# Mutating a minibinder against a replication factor A C-terminal domain

The starting design is a 90-residue minibinder that rests two helices and an intervening loop against its target, a replication factor A C-terminal domain-containing protein from fabids.

Target sequence: MEGEKPTTLVCTVLAINHTNLCYRVCAVCERTRPDNDPTSLCKFCNFNAFNSVSPASKRLFRVLMSIASDTKVFTVICFDRMAKVIFGCSADEFFDFAKLHPFAAVSASRILEGEMFKMTLSKPKNGNAQHLRVVSIVPLRTGFQPAIETLRKLYGKRVGC

Starting design: SEELRELIAATERLAAFVSSLIEEVQFALATGSIMVFDEDILAEEPEDGSPKEYSKAEQEEALPLLLRVFRKLQSKLEKYTKELEEEERQ

Structure prediction before any mutation:
């Protein structure tokens, strides 16, 4: 009842876990779905992509982040909607970029180091998860660019001509 | 404004905390003593839900990397604080 209020704080990013940035979900209901098999039904909503032009699944961001507040270093979990603020692209778009550029995820972590945010954090809805969830994230630095924009500049140089 | 003063104060407290982390890492490097750090600093997930303990060797490999990160944070926070103070004077 009391004491479960979201907490807003000023923080800076130390790192992101660049090895597990996203996971697969049903394209319709967004429940976890580890494969893209068009012949199987979604366990929850029964969506079947077999006769559809749409894929059976898509990727969503799930980003584990190390942050420093004024009192401690701790880990927070940033889900897809808030992660898009800092990445500037969908999880599928980032995955496709990373297929072409193997160090994209490591580079994204390096790009985000030291960026400052005003974050609002809440306890997970289920209460079983270890990490506070990012409910709102606002960049503080006026020159902030989402990570994908910086990555495109790093890897977008034309070769030849 | 009052929001800007609060932001400056919060940013200054954050910078002071990062400076204390730098001092802690410097002490560990200089003395060879074990600094307590965990998967939170590295943004790692525990494999079985239990906290991971890091060996002395793992800590010694990580400390120089952490120091570089903390100094980068410190530099960015100092620059940001100066920008906010300049904004307040206008």
């Amino acid at each position: 009842m009391e004491g479960e209020k979201p907490t807003t704080l000023v923080c800076t990013v130390l790192a992101i876990n660049h090895t597990n940035l996203c996971y697969r979900v049903c394209a319709v209901c967004e429940r976890t779905r580890p494969d893209n098999d068009p012949t199987s039904l979604c366990k929850f909503c029964n969506f079947n992509a077999f006769n559809s032009v749409s894929p059976a699944s898509k990727r969503l961001f799930r980003v584990l982040m190390s942050i420093a507040s004024d009192t401690k270093v701790f880990t927070v979990i940033c889900f897809d909607r808030m992660a898009k603020v800092i990445f500037g692209c969908s999880a599928d778009e980032f995955f496709d970029f990373a297929k072409l550029h193997p160090f994209a995820a490591v580079s994204a972590s390096r790009i985000l180091e030291g960026e400052m945010f005003k974050m609002t954090l809440s306890k997970p809805k289920n209460g079983n998860a270890q990490h506070l969830r990012v409910v709102s994230i606002v960049p503080l630095r006026t020159g902030f660019q989402p990570a994908i924009e910086t990555l495109r500049k790093l890897y977008g140089k034309r070769v030849g001509c | 404004s009052e929001e800007l003063r609060e932001l400056i104060a919060a940013t200054e407290r954050l910078a002071a905390f990062v400076s204390s982390l730098i001092e802690e890492v410097q002490f560990a490097l200089a003395t060879g003593s074990i600094m307590v750090f965990d998967e939170d600093i590295l943004a790692e997930e525990p494999e079985d839900g239990s906290p991971k303990e890091y060996s002395k060797a793992e800590q010694e490999e990580a400390l120089p990397l952490l120091l570089r990160v903390f100094r980068k944070l410190q530099s960015k926070l100092e620059k940001y604080t100066k920008e906010l103070e300049e904004e307040e004077r206008q």

The binder's first helix lies over target Val10 to Thr12 and Ala68 to Lys72. Its loop hydrogen-bonds to target Asn17, Ser66 and Thr75, and its second helix runs along target Glu113 to Met116. Residues below belong to the binder unless labelled as the target's.

All structures and binding outcomes are computational estimates, and none has been measured. Each trial mutates the working design, the best one so far.

## Trial 1

Phe17Leu, Ala43Thr and Leu73Phe alter all three binding segments. Phe17 lies against target Asp70 to Lys72, Ala43 against target Ile16, Asn17, Met65 and Ser66, and Leu73 against target Thr12, Leu14 and Gly114.

Following these mutations, the target is predicted to be bound far more weakly. No reliable pose emerges, so the cause cannot be traced.

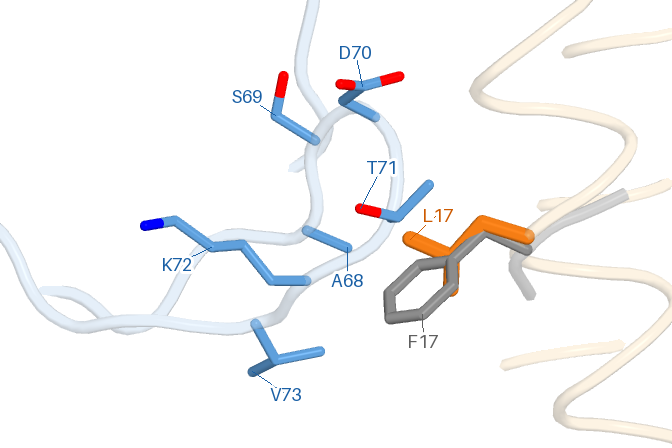
Phe17Leu beside target Ala68 to Val73, with the old side chain gray, the new one orange and target residues blue. The close-ups each come from a single predicted structure, whose polar contacts are dashed; the description keeps to bonds found in a majority of the models.

## Trial 2

Ile41Ala and Ala43Glu change two loop residues whose backbones bond to target Ser66 and Asn17, respectively. Lys72Arg replaces a lysine paired with target Glu113.

The combination makes for a much worse predicted binder, with no dependable placement. Glutamate's charge may suit the closely packed site of Ala43 poorly.

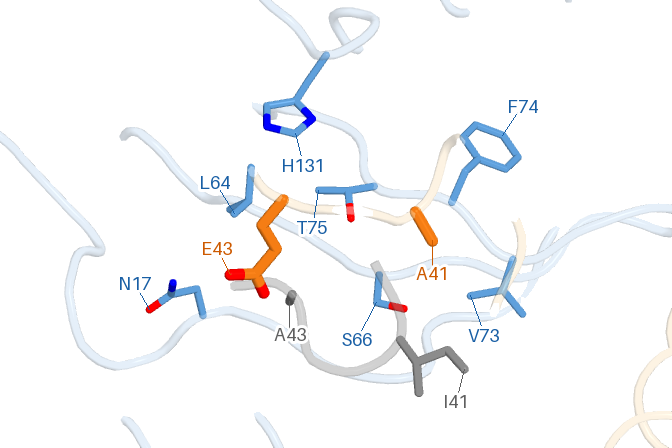
Ala43Glu and Ile41Ala, laid onto the earlier pose, near target Asn17, Leu64, Ser66 and Thr75.

## Trial 3

Leu7Tyr, Asp40Glu and Tyr80Thr are combined. Leu7 grazes target Val10 and Leu140, Asp40 hydrogen-bonds to target Ser66 and Thr75, and Tyr80 covers target Met116 and Leu140.

These mutations render the binder far less sticky in the model. Tyr7 gains a hydrogen bond to target Lys118, but the longer Glu40 loses target Thr75 and the smaller Thr80 loses target Leu140. The losses probably outweigh the gain.

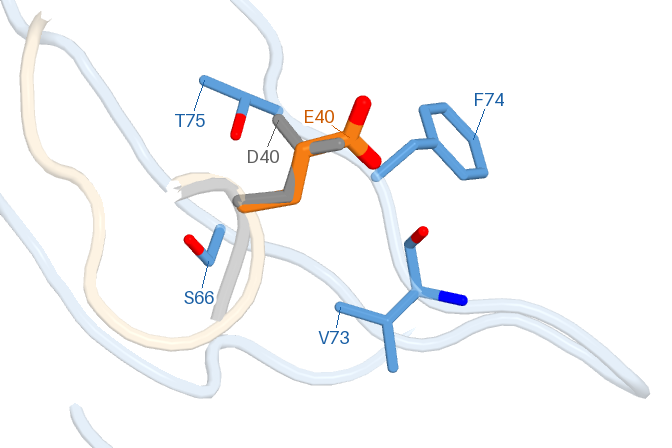
Asp40Glu with target Ser66 and Val73 to Thr75.

## Trial 4

Ala10Gly, Phe17Arg and Tyr80Arg replace residues that rest on target Val10, Asp70 to Lys72, and Met116, respectively.

The variant is predicted to underperform the working design by a wide margin, and its pose is uncertain. Glycine may loosen the helix, while the arginines put charge where aromatic rings had packed.

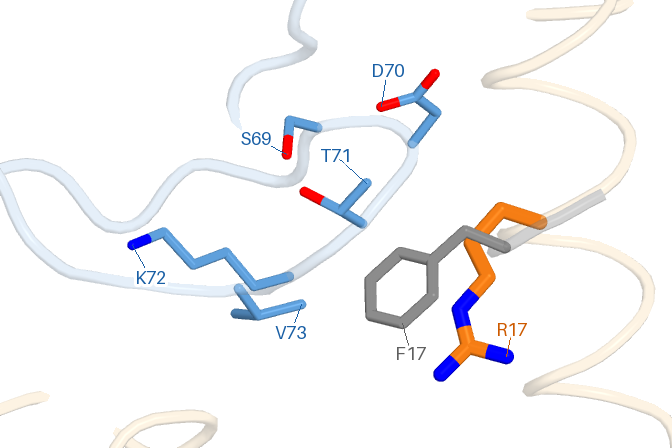
Phe17Arg with target Ser69 to Val73.

## Trial 5

Leu14Glu, Ala43Ser and Tyr80Ala are tested together. Leu14 nestles among target Val10 to Thr12, Ala68 and Ser69, while the other two positions meet the patches around target Asn17 and Met116.

Weaker binding is predicted. The binder shifts, Glu14 packs only against target Met116, Ser43 makes glancing contact and Ala80 has no steady partner. Reduced nonpolar packing is a plausible cause.

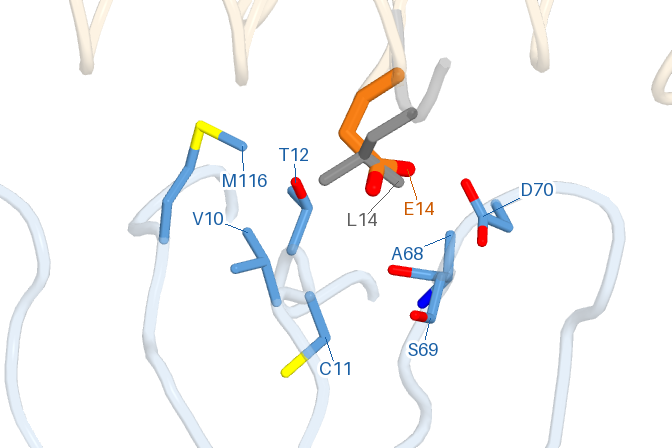
Leu14Glu with target Val10 to Thr12, Ala68 to Asp70, and Met116.

## Trial 6

Ala43Gln enlarges the residue beside target Asn17, Lys76Tyr removes a salt bridge to target Glu115, and Tyr80Phe removes the hydroxyl from a residue hydrogen-bonded to the backbone of target Leu140.

The result is a far poorer predicted binder. Without a trustworthy pose, there are no new contacts to explain it.

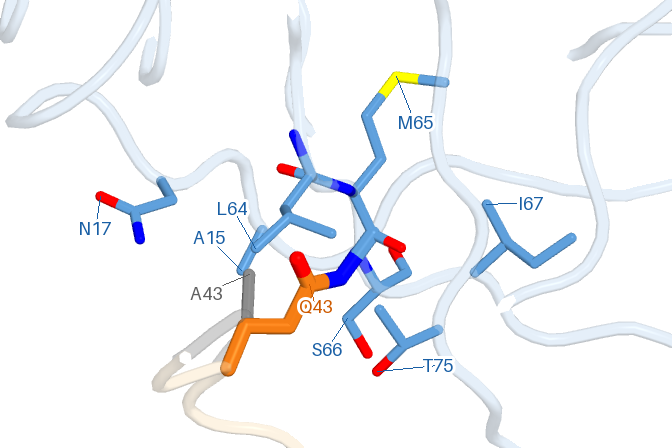
Ala43Gln among target Ala15, Asn17, Leu64 to Ile67, and Thr75.

## Trial 7

Arg13Tyr replaces the salt-bridge partner of target Asp70. Phe70Ala and Leu73Tyr change two residues that lie against target Leu14.

Modelled binding becomes much weaker. In a shifted pose, Tyr13 still touches target Asp70 and Tyr73 hydrogen-bonds to target Thr12, but neither Ala70 nor Tyr73 packs against target Leu14. An aromatic ring at position 73, also present in trial 1, may be too bulky.

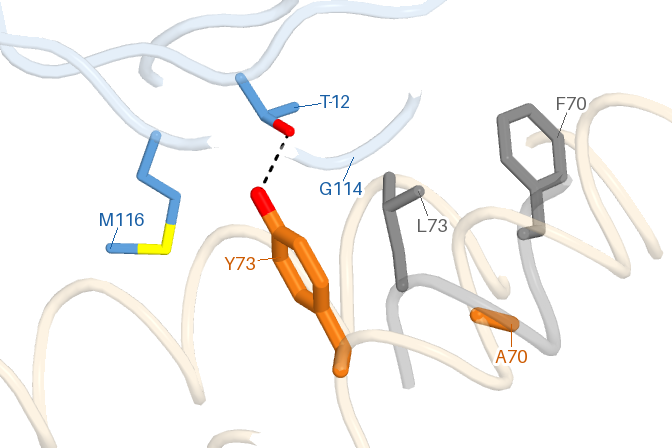
Leu73Tyr and Phe70Ala near target Thr12, Gly114 and Met116, with the old binder laid onto the new pose.

## Trial 8

Arg13Trp again changes the partner of target Asp70. It comes with Leu21Met, at a residue skimming target Val73, and Ala43Leu, beside target Ile16 and Asn17.

The variant is predicted to perform like the working design, which is retained. The pose shifts and Trp13 forms no salt bridge, but Met21 packs against target Leu14 and Val73, and Leu43 adds target Ala15 and Leu64. Extra nonpolar contact may offset lost polar bonds.

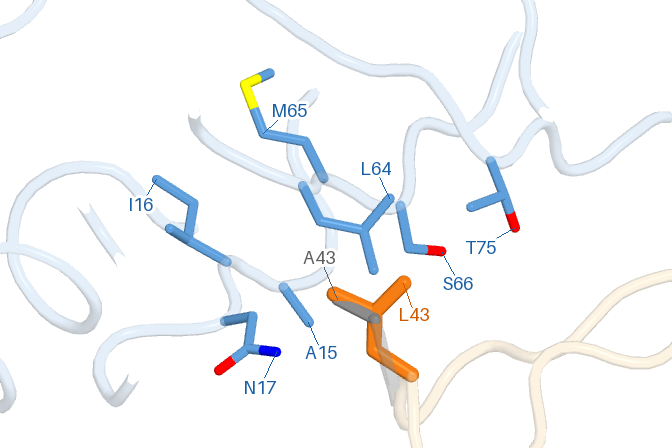
Ala43Leu among target Ala15 to Asn17, Leu64 to Ser66, and Thr75.

## Trial 9

Arg13Phe is joined by Glu39Asp and Asp40Asn. Arg13 pairs with target Asp70, Glu39 brushes target Thr75, and Asp40 bonds to target Ser66 and Thr75.

The target is expected to be bound far less well. Phe13 packs against target Asp70 and Thr71, and Asp39 against target Val73, but Asn40 loses its hydrogen bonds. Since trial 8 tolerates losing the salt bridge, the loosened loop is the likelier cause.

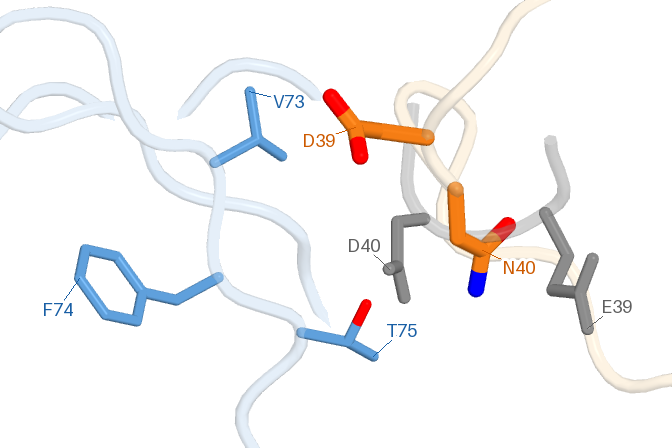
Asp40Asn and Glu39Asp with target Val73 to Thr75.

## Trial 10

Ile41Val and Glu44Asp shorten loop residues near target Ser66 and Asn17. Leu73Glu places an acid against target Thr12, Leu14 and Gly114.

Together they make for a much worse computed binder. Val41 keeps its backbone bond, Asp44 remains peripheral, and Glu73 hydrogen-bonds to target Thr12 and Gly114. Those bonds may not repay the cost of partly burying a charge, and Asp40 also loses its side-chain bond to target Thr75.

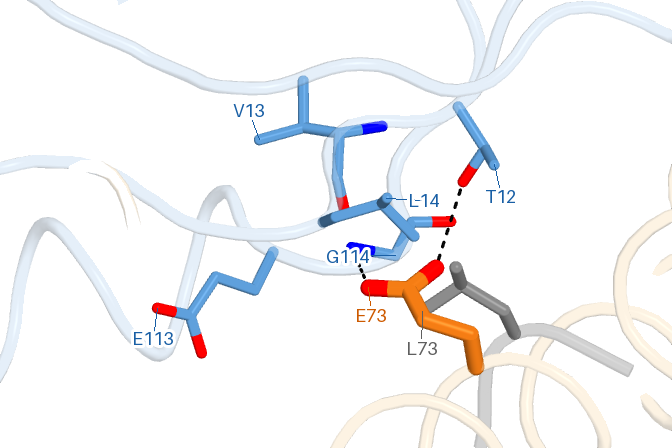
Leu73Glu with target Thr12 to Leu14, Glu113 and Gly114.

## Trial 11

Ile41Ser and Ala43Val change the loop residues bonded to target Ser66 and Asn17, while Leu77Ile alters a contact with target Met116.

The binder becomes less sticky in the prediction. Ser41 adds a hydrogen bond to target Val73, and Val43 and Ile77 keep their packing partners. However, the backbone bonds from positions 40 and 43 to target Ser66 and Asn17 disappear, suggesting a less well-seated loop.

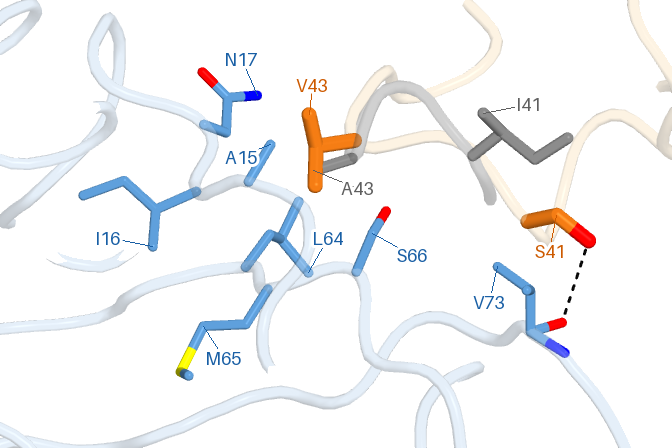
Ala43Val and Ile41Ser with target Ala15 to Asn17, Leu64 to Ser66, and Val73.

## Trial 12

Phe17Met, Glu23Ser and Phe70Tyr are combined. Phe17 rests on target Asp70 to Lys72, Glu23 has no lasting contact, and Phe70 touches target Leu14.

The variant is predicted to outperform the working design, and all three mutations are carried forward. Met17 keeps the same partners, while Ser23 and Tyr70 make no steady contact. Leu7 now reaches target Arg141, and Thr11 and Leu14 reach target Met116. Flexible methionine may let the first helix settle differently, although its effect is not isolated.

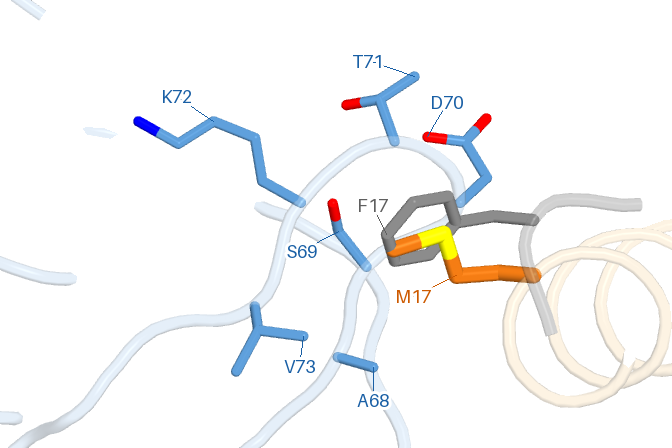
Phe17Met with target Ala68 to Val73.

## Trial 13

Glu44Arg and Lys56Glu reverse two charges, one at the fringe of target Asn17 and Leu64, the other without steady target contact. Leu65Val shortens a residue lying against target Leu14.

Following these mutations, tighter binding is predicted, and the variant becomes the working design. Arg44 and Val65 touch the target only lightly, and Glu56 stays clear. Ala43 gains a backbone bond to target Ser66, which may help, but the mutated residues' own contacts do not explain the improvement.

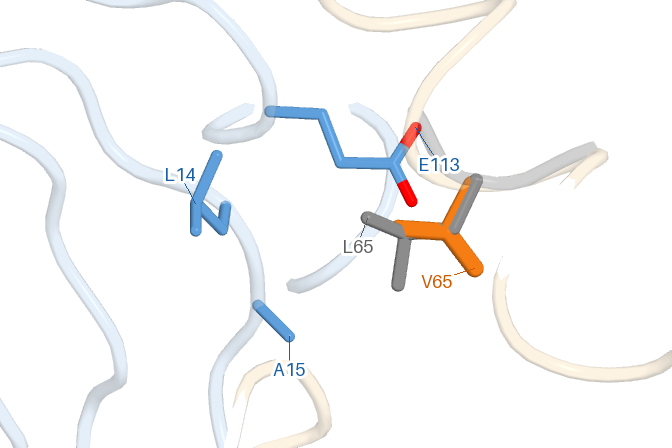
Leu65Val with target Leu14, Ala15 and Glu113.

## Trial 14

Thr11Trp enlarges a contact with target Met116. Ala43His replaces a residue backbone-bonded to target Asn17 and Ser66, and Glu45Asn removes the acid paired with target Arg62.

This yields a far worse predicted binder. Trp11 extends to target Leu140 and Arg141, but His43 moves to target Leu64 and Thr75 without either backbone bond, and Asn45 loses contact. Added helix packing apparently cannot compensate for a detached loop.

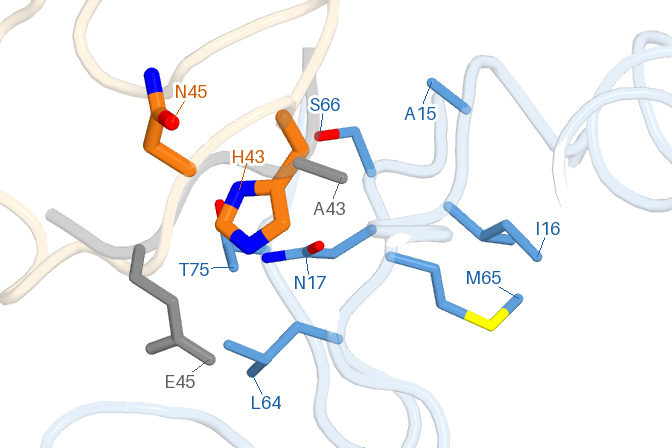
Ala43His and Glu45Asn near target Ala15 to Asn17, Leu64 to Ser66, and Thr75.

## Trial 15

Arg13Lys and Lys76Ala change the salt-bridge partners of target Asp70 and Glu115. Leu73Met replaces a residue now resting on target Thr12 and Met116.

In the model, the binder is about as sticky as before, and the mutations are not kept. Both salt bridges vanish, while Met73 preserves the packing and Ile41 gains contact with target Leu14 and Val73. These two ion pairs therefore seem dispensable here.

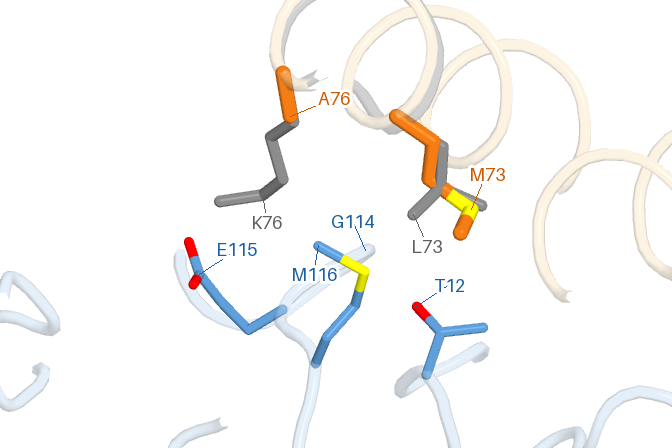
Leu73Met and Lys76Ala with target Thr12 and Gly114 to Met116.

## Trial 16

Arg13Asp reverses the charge facing target Asp70. Ile41Lys changes a residue backbone-bonded to target Ser66, and Leu42Ala trims one that skims target Ala15 and Ser66.

The variant falls far short of the working design in predicted binding. The pose shifts, Asp13 and Lys41 lose contact, and Ala42 merely grazes target Lys123. Repulsion between acids and displacement of the loop may both contribute.

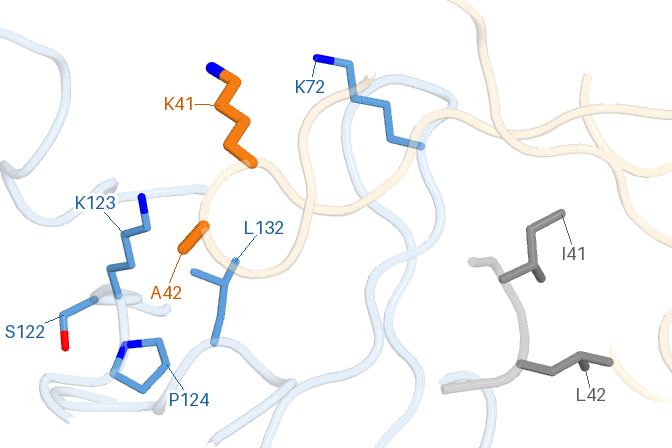
Ile41Lys and Leu42Ala with target Lys72, Ser122 to Pro124, and Leu132, the old binder laid onto the new pose.

## Trial 17

Leu42Ile alters a light contact with target Ala15 and Ser66. Arg68Leu and Glu83Ser replace the salt-bridge partners of target Glu113 and Arg141; Arg68 also sits against the like-charged target Arg110.

The target is predicted to be bound less well. Ile42 behaves like leucine, Leu68 scarcely reaches the target, and Ser83 loses contact. The two lost salt bridges probably outweigh any relief from repulsion.

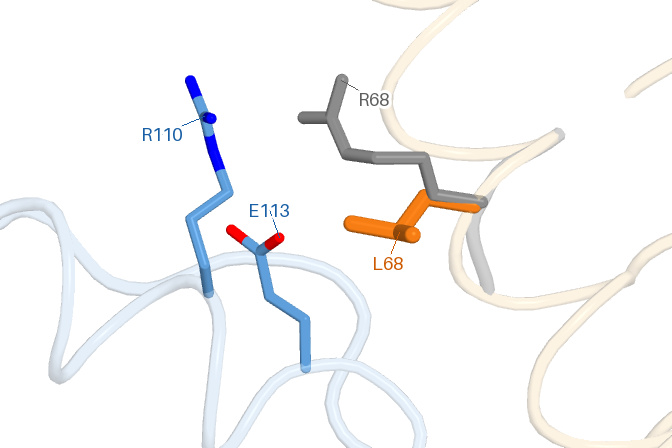
Arg68Leu with target Arg110 and Glu113.

## What the target favors

The best design comes from trial 13 and carries Phe17Met, Glu23Ser, Glu44Arg, Lys56Glu, Leu65Val and Phe70Tyr. It is predicted to bind far better than the start, with a confidently modelled interface.

Final design: SEELRELIAATERLAAMVSSLISEVQFALATGSIMVFDEDILAREPEDGSPKEYSEAEQEEALPVLLRVYRKLQSKLEKYTKELEEEERQ

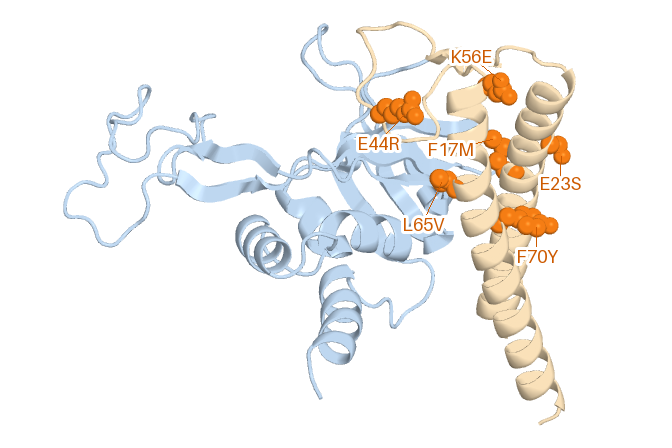
The final complex, with the target pale blue, the binder pale orange and side chains that differ from the start as orange spheres.

Because mutations always come in groups, preferences at single positions are inferences. The predictions favor a loop that hydrogen-bonds to target Asn17, Ser66 and Thr75, with Glu39, Asp40, Ile41 and Ala43, and with Glu45 facing target Arg62. Leucine is the only replacement at position 43 found in a variant that holds level.

On the helices, they favor nonpolar packing: Leu14 over target Val10 to Thr12, Met17 against target Asp70 to Lys72, and leucine or methionine at position 73 beside Tyr80, both on target Met116. Arg68 and Glu83 appear worth keeping opposite target Glu113 and Arg141, as does Lys72 with its bonds to the target backbone, whereas Arg13 and Lys76 seem more replaceable.

The predictions disfavor acids at positions 13, 14 and 73, aromatic rings at 73, polar side chains at 43, and substitutions at 40, 41 or 80. Above all, they disfavor adding contacts elsewhere at the expense of the loop's hydrogen bonds.